Client: The target is a bacterial DinB superfamily protein.

Target sequence: MTIQEHLAQHLRQVHFGGNWTGVDLKSKLEDLPWQQATSRDRSSHSIATLVFHINYYVSAVAKVFEGGPLDAHDRDSFNSPPIRSREAWNALLENTWAEAELLAGLIEQMPENQLWETFVSETYGTYYRNIAGLVEHCHYHLGQIALIRNQIENTRSADD

Starting minibinder: SDEAKFWYAFRELLHGLFLDGKFSPEKLKEYREILETFIKNEPDSELLWFAKKYLSRVRYYESQ

Predicted starting complex, target first:
């Protein structure tokens, strides 16, 4: 496998399964009701907001691969649309899966020398750094989502 | 209905992303018109954010 194929695999695995942690976004989220996905305490983001946040940067990087500008602002990365239905929650998830697969496909088809080229500007470093960093970012927030999911399950068991 | 057409366009656009993002000009025009109509007629819909997101994406593909 090429470096690009390995990086694409890591991005797919954090979303769809098969990574070293044995935890992935889709398996943690696809059976989660929208009411639990949007639930939060005062000091934390909801699962839905974290999913939006993960996808926000996946989407921004995919746009750069498609020849567009980097259009990402940290202040907007948590501004999730309101979710008050199963349909809206499913739309967010379906969008997230589709964009992860789009970006993984773009990564695995990239020429190897492009990995070491500047991503947008010198401030961001190389394409490799940004792809690897994006995978790290997905795993970081996956850990938060998994913890919140476990807390929801433990609360429901205690109330029974 | 406008929501039913939204879901048709949304799922067609998601499917095309899995197939390398290639769309015919006729299909892009169809999806754009559906999304523009949905945004105009359903300004309070929870799906509005997704409609606007995918309208922007359709316009990007049309410009390629």
């Amino acid at each position: 496998m090429t470096i690009q194929e390995h990086l694409a695999q890591h991005l797919r695995q954090v979303h769809f399964g098969g990574n070293w942690t044995g935890v992935d976004l889709k398996s943690k989220l696809e059976d989660l009701p929208w009411q639990q996905a949007t639930s939060r305490d005062r000091s934390s983001h909801s699962i839905a907001t974290l999913v939006f946040h993960i996808n926000y940067y996946v989407s921004a990087v995919a746009k750069v691969f498609e020849g567009g500008p980097l259009d990402a602002h940290d202040r907007d990365s948590f501004n999730s649309p309101p979710i008050r239905s199963r349909e809206a929650w499913n739309a967010l998830l379906e969008n997230t899966w589709a964009e992860a697969e789009l970006l993984a496909g773009l990564i695995e088809q990239m020429p190897e020398n492009q990995l070491w080229e500047t991503f947008v500007s010198e401030t961001y470093g190389t394409y490799y750094r940004n792809i690897a960093g994006l995978v790290e970012h997905c795993h970081y927030h996956l850990g938060q989502i998994a913890l919140i999911r476990n807390q929801i399950e433990n609360t429901r068991s205690a109330d029974d | 209905s406008d929501e039913a057409k939204f879901w048709y366009a949304f799922r067609e656009l998601l499917h095309g992303l899995f197939l390398d993002g290639k769309f015919s000009p006729e299909k892009l025009k169809e999806y754009r018109e559906i999304l523009e109509t949905f945004i105009k007629n359903e300004p309070d819909s929870e799906l509005l954010w997704f409609a606007k997101k995918y309208l922007s994406r359709v316009r990007y593909y049309e410009s390629q």

Consultant: All structures and binding effects here are computed rather than measured.

Client: In binder helix 3, Lys53 hydrogen-bonds to target Ser59, rests against Asn95 and salt-bridges Glu99. Binder Tyr54 touches and hydrogen-bonds to that same Asn95. Does Lys53Gln with Tyr54His leave binding unchanged?

Consultant: No, predicted binding goes down, so the start remains the current lead. Gln53 hydrogen-bonds to all three target residues and His54 to Asn95, but the salt bridge and their packing against Asn95 disappear. Neither substitution can be blamed from this pair alone.

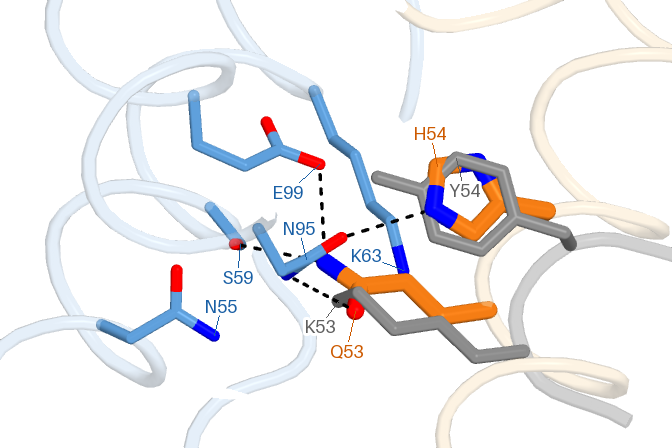
Lys53Gln and Tyr54His near target Ser59, Asn95 and Glu99, with old side chains gray, new ones orange and target residues blue. The close-ups each come from a single predicted structure, whose polar contacts are dashed; the text counts only contacts that most of the models share.

Client: Does Lys53Tyr, at that same polar site, strengthen or weaken the complex?

Consultant: It greatly weakens the modelled complex and is dropped. No reliable binding arrangement emerges; perhaps a rigid ring fits poorly where a slender, flexible chain sat.

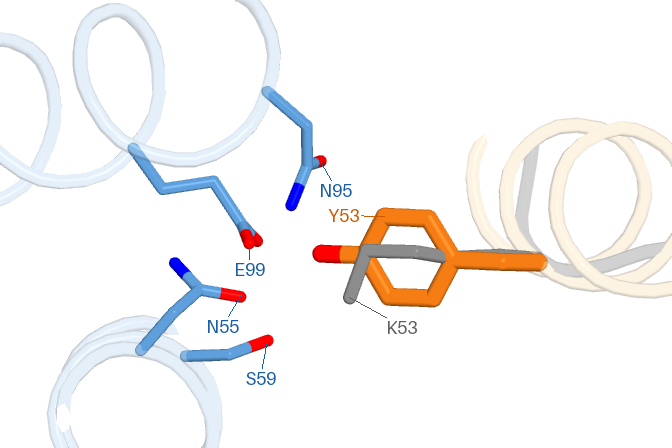
Lys53Tyr laid onto the earlier pose, beside target Asn55, Ser59, Asn95 and Glu99.

Client: Binder Leu17, in helix 1, lies against target Ala98 and Leu102, while Leu47, in helix 3, grazes target Ala88 and Ala91. With Leu17Trp and Leu47Arg, would binding suffer?

Consultant: Yes, predicted binding suffers badly, and both leucines stay. The mutant cannot be placed with confidence. Tryptophan's bulk or arginine's charge could be unwelcome against these nonpolar residues.

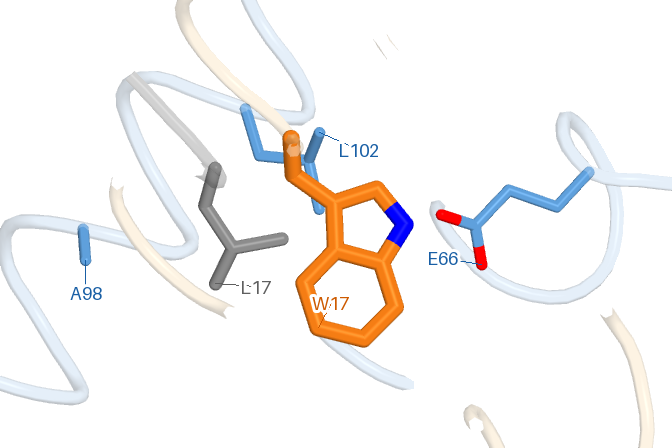
Leu17Trp with target Glu66, Ala98 and Leu102.

Client: Binder Tyr60, in helix 3, touches target Glu66 and hydrogen-bonds to its backbone. Any binding penalty from Tyr60Leu?

Consultant: None; it's a large predicted bonus, and this becomes the current lead. Leu60 settles against Gly68 in a target loop. Binder Ser56 gains a hydrogen bond to target Lys63, while binder Tyr61 packs against target Glu66 and binder Gln64 bonds to its backbone. Leucine may fit better against the glycine, letting its neighbours engage.

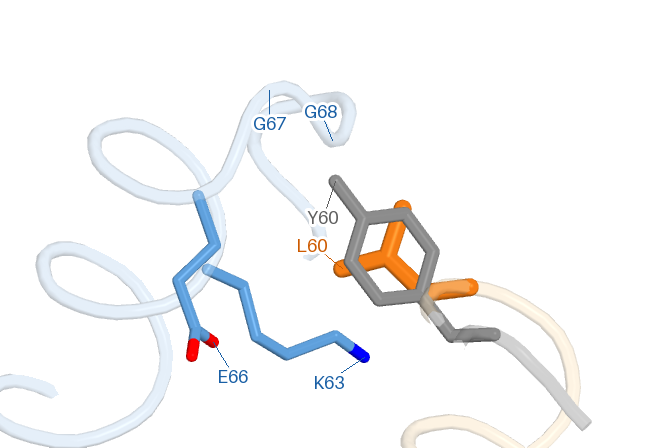
Tyr60Leu with target Lys63, Glu66, Gly67 and Gly68.

Client: Glu46, in a binder loop, touches target Arg84 and Ala88 and hydrogen-bonds to Ser85 and the Arg84 backbone. Would the Glu46Asp mutant bind less well than the current lead?

Consultant: Yes, far less well by prediction, so glutamate stays. Asp46 only brushes that region, and binder Phe18 loses contact with target Ala98. The charge is unchanged, which suggests that reach matters.

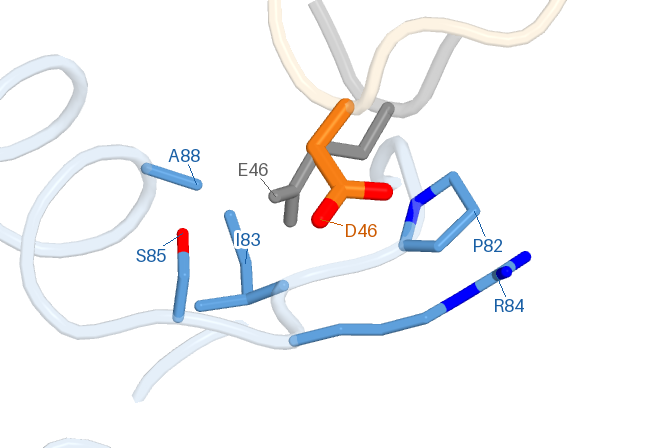
Glu46Asp with target Pro82, Arg84, Ser85 and Ala88.

Client: Binder Phe18, in helix 1, contacts target Ala98 and Glu101, and binder Leu47 now rests on target Ala88. How would you characterise the impact of Phe18Lys with Leu47Phe on the bound state?

Consultant: The modelled bound state is stabilised, and both join the current lead. Lys18 keeps target Ala98, and Phe47 spans target Glu87 and Ala88, although binder Glu46 lets go of target Arg84 and Ala88. Broader packing at 47 or a positive charge near target glutamates could each help.

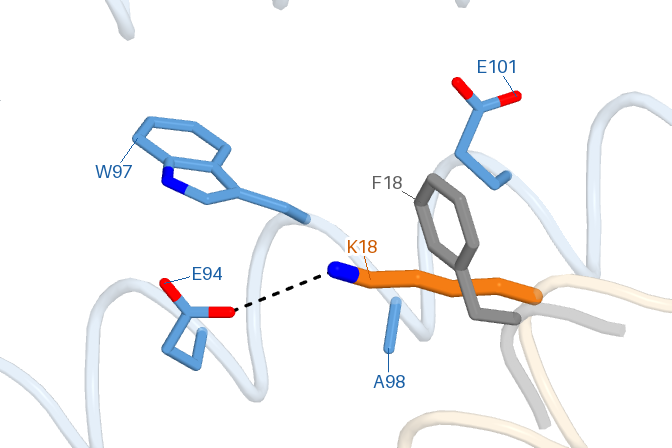
Phe18Lys with target Glu94, Trp97, Ala98 and Glu101.

Client: Binder Arg57, in helix 3, salt-bridges target Glu66 and Glu99, and the binder's terminal Gln64 bonds to the Glu66 backbone. Does Arg57Glu with Gln64Tyr leave binding unchanged?

Consultant: No, computed binding falls, and neither is kept. The binder sits differently, with Tyr64 against target Pro81 and Glu57 paired with target Lys63 but close to Glu99. Repulsion between those glutamates may contribute, as may the lost backbone bond.

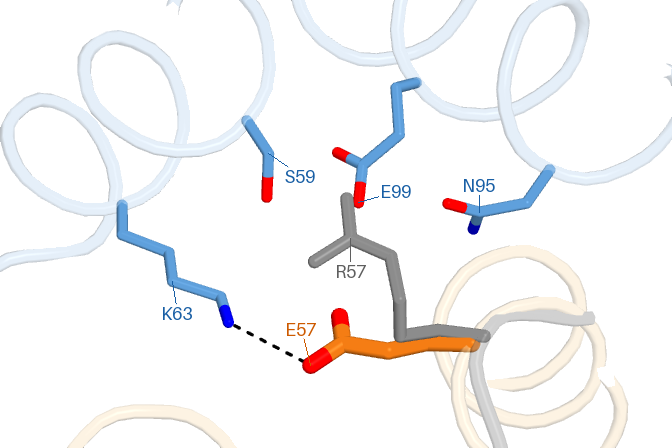
Arg57Glu near target Lys63 and Glu99, with the old binder laid onto the new pose.

Client: Binder Lys18 touches target Ala98, and Phe47 covers target Glu87 and Ala88. Does Lys18Ile with Phe47Trp strengthen or weaken the complex?

Consultant: It weakens the predicted complex sharply, so the current lead stands. Ile18 hardly reaches target Ala98, while Trp47 keeps both partners and adds target Ala91. These contacts don't explain so large a drop.

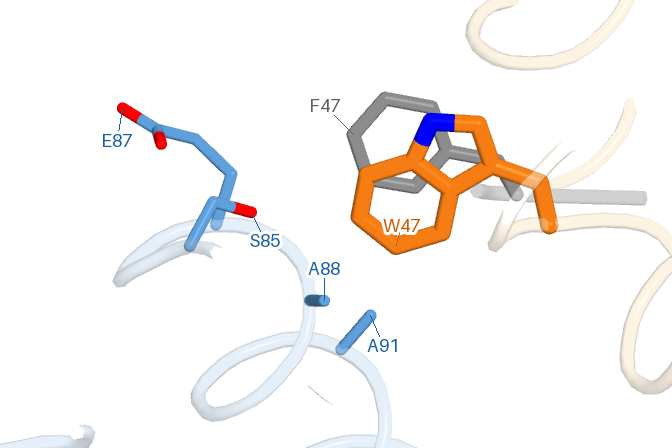
Phe47Trp with target Ser85, Glu87, Ala88 and Ala91.

Client: Binder Phe50, in helix 3, sits against target Ala91 and Leu92, and Arg57 pairs with target Glu66 and Glu99. With Phe50Val and Arg57Tyr, would binding suffer?

Consultant: No, it is expected to hold about steady, and the current lead stays. Val50 has no lasting contact, but Tyr57 lies against target Lys63, Glu99 and Leu102 and hydrogen-bonds to Glu99. Gains at one position may offset losses at the other.

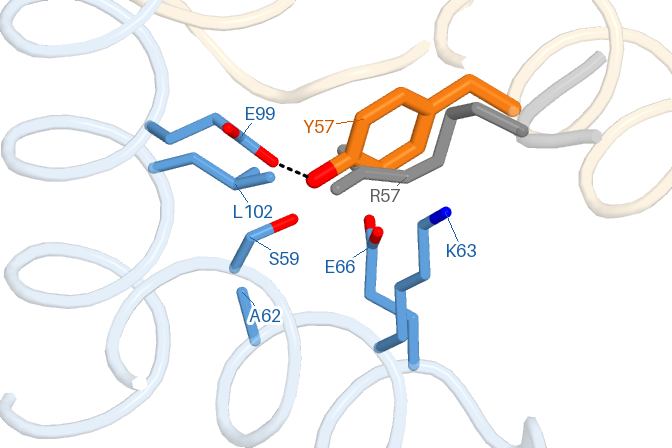
Arg57Tyr with target Lys63, Glu66, Glu99 and Leu102.

Client: Binder Tyr61, in helix 3, touches and hydrogen-bonds to target Glu66, and Lys18 still meets target Ala98. Any binding penalty from Lys18Ile with Tyr61Leu?

Consultant: Yes, a predicted penalty, so both are set aside. Ile18 retains the alanine contact, but Leu61 disengages. Losing tyrosine's hydroxyl is a plausible cause, though both mutants carrying Lys18Ile fare poorly, so the lysine may matter too.

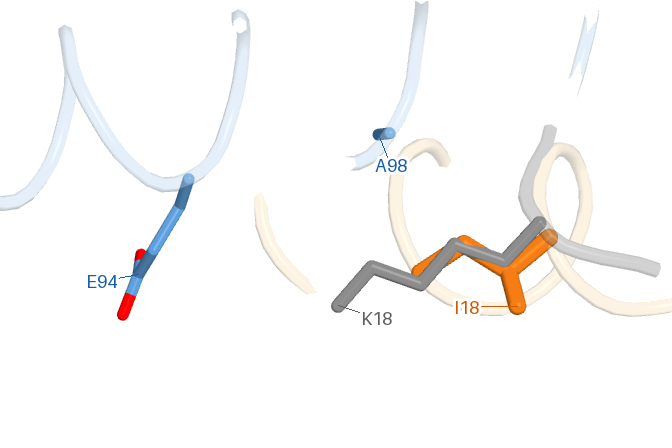
Lys18Ile with target Glu94 and Ala98.

Client: Binder Lys53 and Arg57 both salt-bridge target Glu99, among their other contacts. Would a mutant with Lys53Phe and Arg57Asp bind less well than the current lead?

Consultant: Yes, far less well in the model, and it is discarded. Phe53 presses against target Ser59 and Glu99, while Asp57 pairs with target Lys63 but sits near Glu99. A ring at 53 and an acid at 57 both echo earlier losses, and either could be responsible.

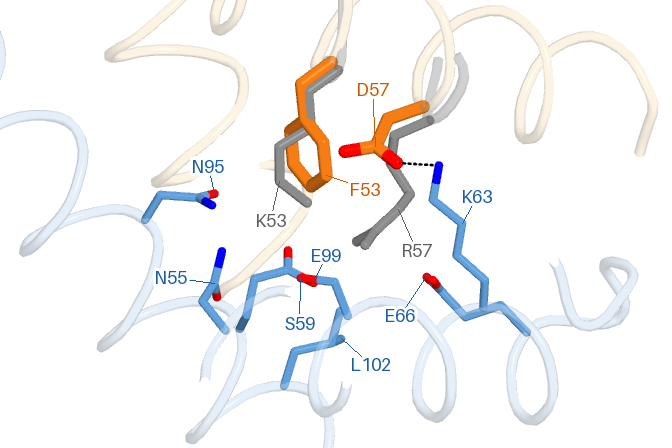
Lys53Phe and Arg57Asp with target Ser59, Lys63, Glu66 and Glu99.

Client: Binder His15, in helix 1, has no consistent target contact. What does His15Lys do to the bound state?

Consultant: Its computed stability is essentially unaltered, and histidine stays. Lys15 finds no steady partner either, which probably explains the tolerance. New contacts from binder Leu14 to target Ala98 and binder Asp20 to target Gln109 bring no clear benefit.

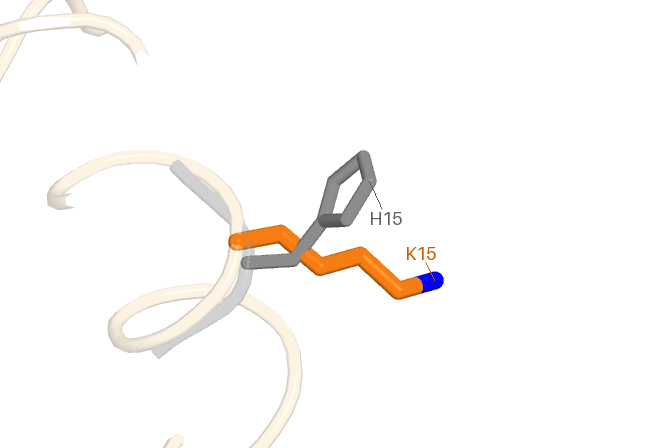
His15Lys, with no target residue near enough to draw.

Client: Binder Lys53 still engages target Ser59, Asn95 and Glu99. Does Lys53Gln alone leave binding unchanged?

Consultant: Yes, predicted binding is about the same, and lysine is retained. Gln53 merely skims target Lys63, so the salt bridge seems dispensable. That casts suspicion on Tyr54His in the first mutant, although the surrounding sequence differs.

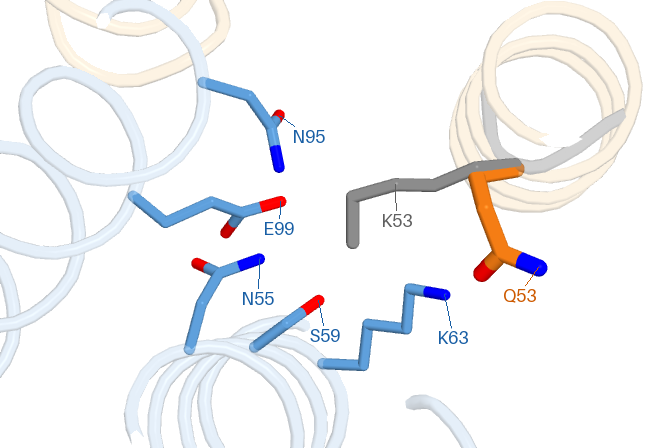
Lys53Gln with target Ser59, Lys63, Asn95 and Glu99.

Client: Binder Trp49, in helix 3, nestles against target Phe52 and Pro81. Does Trp49Glu strengthen or weaken the complex?

Consultant: It weakens the modelled complex greatly and is rejected. Glu49 holds no stable contact, and binder Lys53 loses its packing against target Asn95 and its bridge to Glu99. A carboxylate is probably a poor match for this hydrophobic patch.

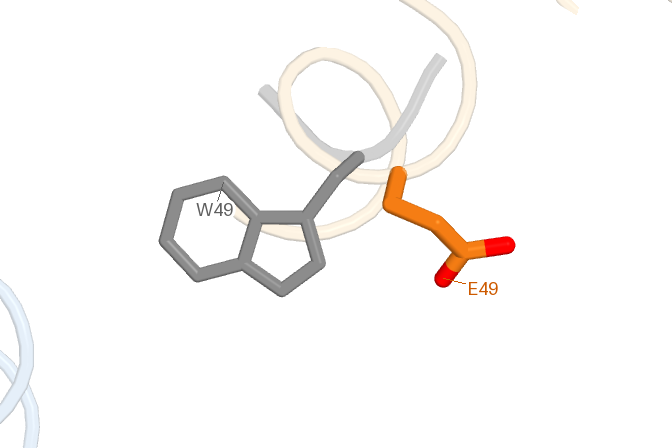
Trp49Glu, with the old binder laid onto the new pose and no target residue close enough to draw.

Client: Binder Leu14, in helix 1, leans on target Glu94. If Leu14Thr were made, would binding suffer?

Consultant: No, predicted binding actually improves, making this the current lead. Thr14 keeps that contact, and binder Phe10, Trp49 and Phe50 gain target Glu94, Leu92 and Ala88, respectively. A smaller, more polar residue may suit the glutamate and let the rings settle closer.

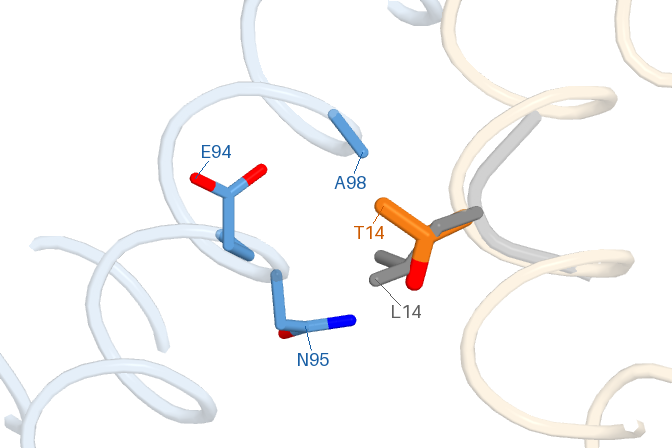
Leu14Thr with target Glu94, Asn95 and Ala98.

Client: Binder Trp49 now touches target Phe52, Pro81 and Leu92. Would Trp49Glu in this background bind less well?

Consultant: Yes, it is predicted to bind less well, so tryptophan stays. Glu49 again lacks a steady partner, and the binder shifts. Its Glu3 pairs with target Arg84 and its Trp7 meets target Pro81 and Ile83, while its Phe10, Glu46 and Phe47 lose contacts. The shift apparently cannot replace tryptophan's packing.

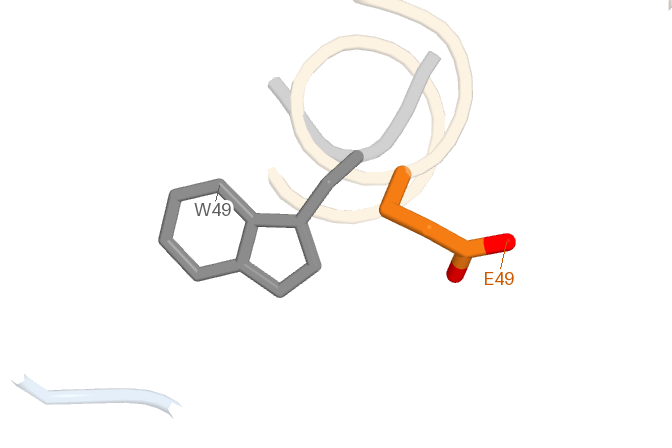
Trp49Glu, with the old binder overlaid on the new pose and no target residue within drawing range.

Client: Which design is best overall?

Consultant: The one carrying Leu14Thr, Phe18Lys, Leu47Phe and Tyr60Leu. It is predicted to bind far better than the start, with a confidently modelled interface.

Final sequence: SDEAKFWYAFRELTHGLKLDGKFSPEKLKEYREILETFIKNEPDSEFLWFAKKYLSRVRLYESQ

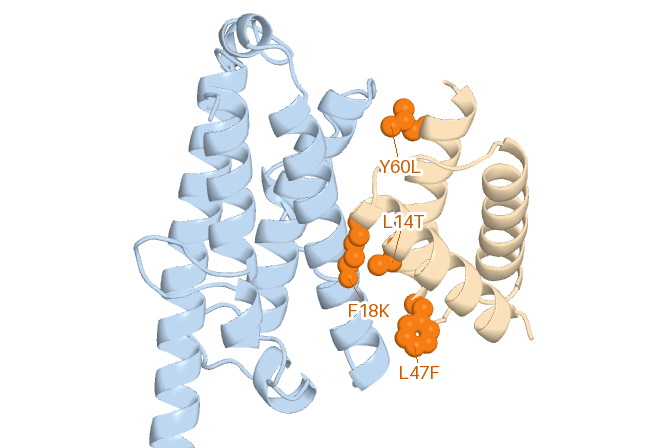
The final complex, with the target pale blue, the binder pale orange and side chains that differ from the start as orange spheres.

Client: What does this target want from a binder?

Consultant: The predictions favor aromatic packing from binder helix 3: Trp49 against target Phe52, Pro81 and Leu92, with Phe47 and Phe50 along target Glu87, Ala88, Ala91 and Leu92. In helix 1, binder Trp7 and Phe10 share target Ala91, while a small Thr14 and a positive Lys18 suit target Glu94, which the lysine salt-bridges in the final model. Lys18 and Phe47 are supported only as a pair.

They also favor polar partners: binder Lys53 and Tyr54 around target Asn95, Arg57 between target Glu66 and Glu99, Tyr61 on target Glu66, and Glu46 long enough to reach target Ser85. Leucine is strongly preferred to tyrosine at binder position 60, beside target Gly68. Glutamine is tolerated at 53, as is Tyr57 together with Val50.

On the binder, they argue against an acid at 49, a shorter acid at 46 and an aromatic ring at 53. Acids at 57 and isoleucine at 18 also look best avoided, though that evidence comes only from paired substitutions.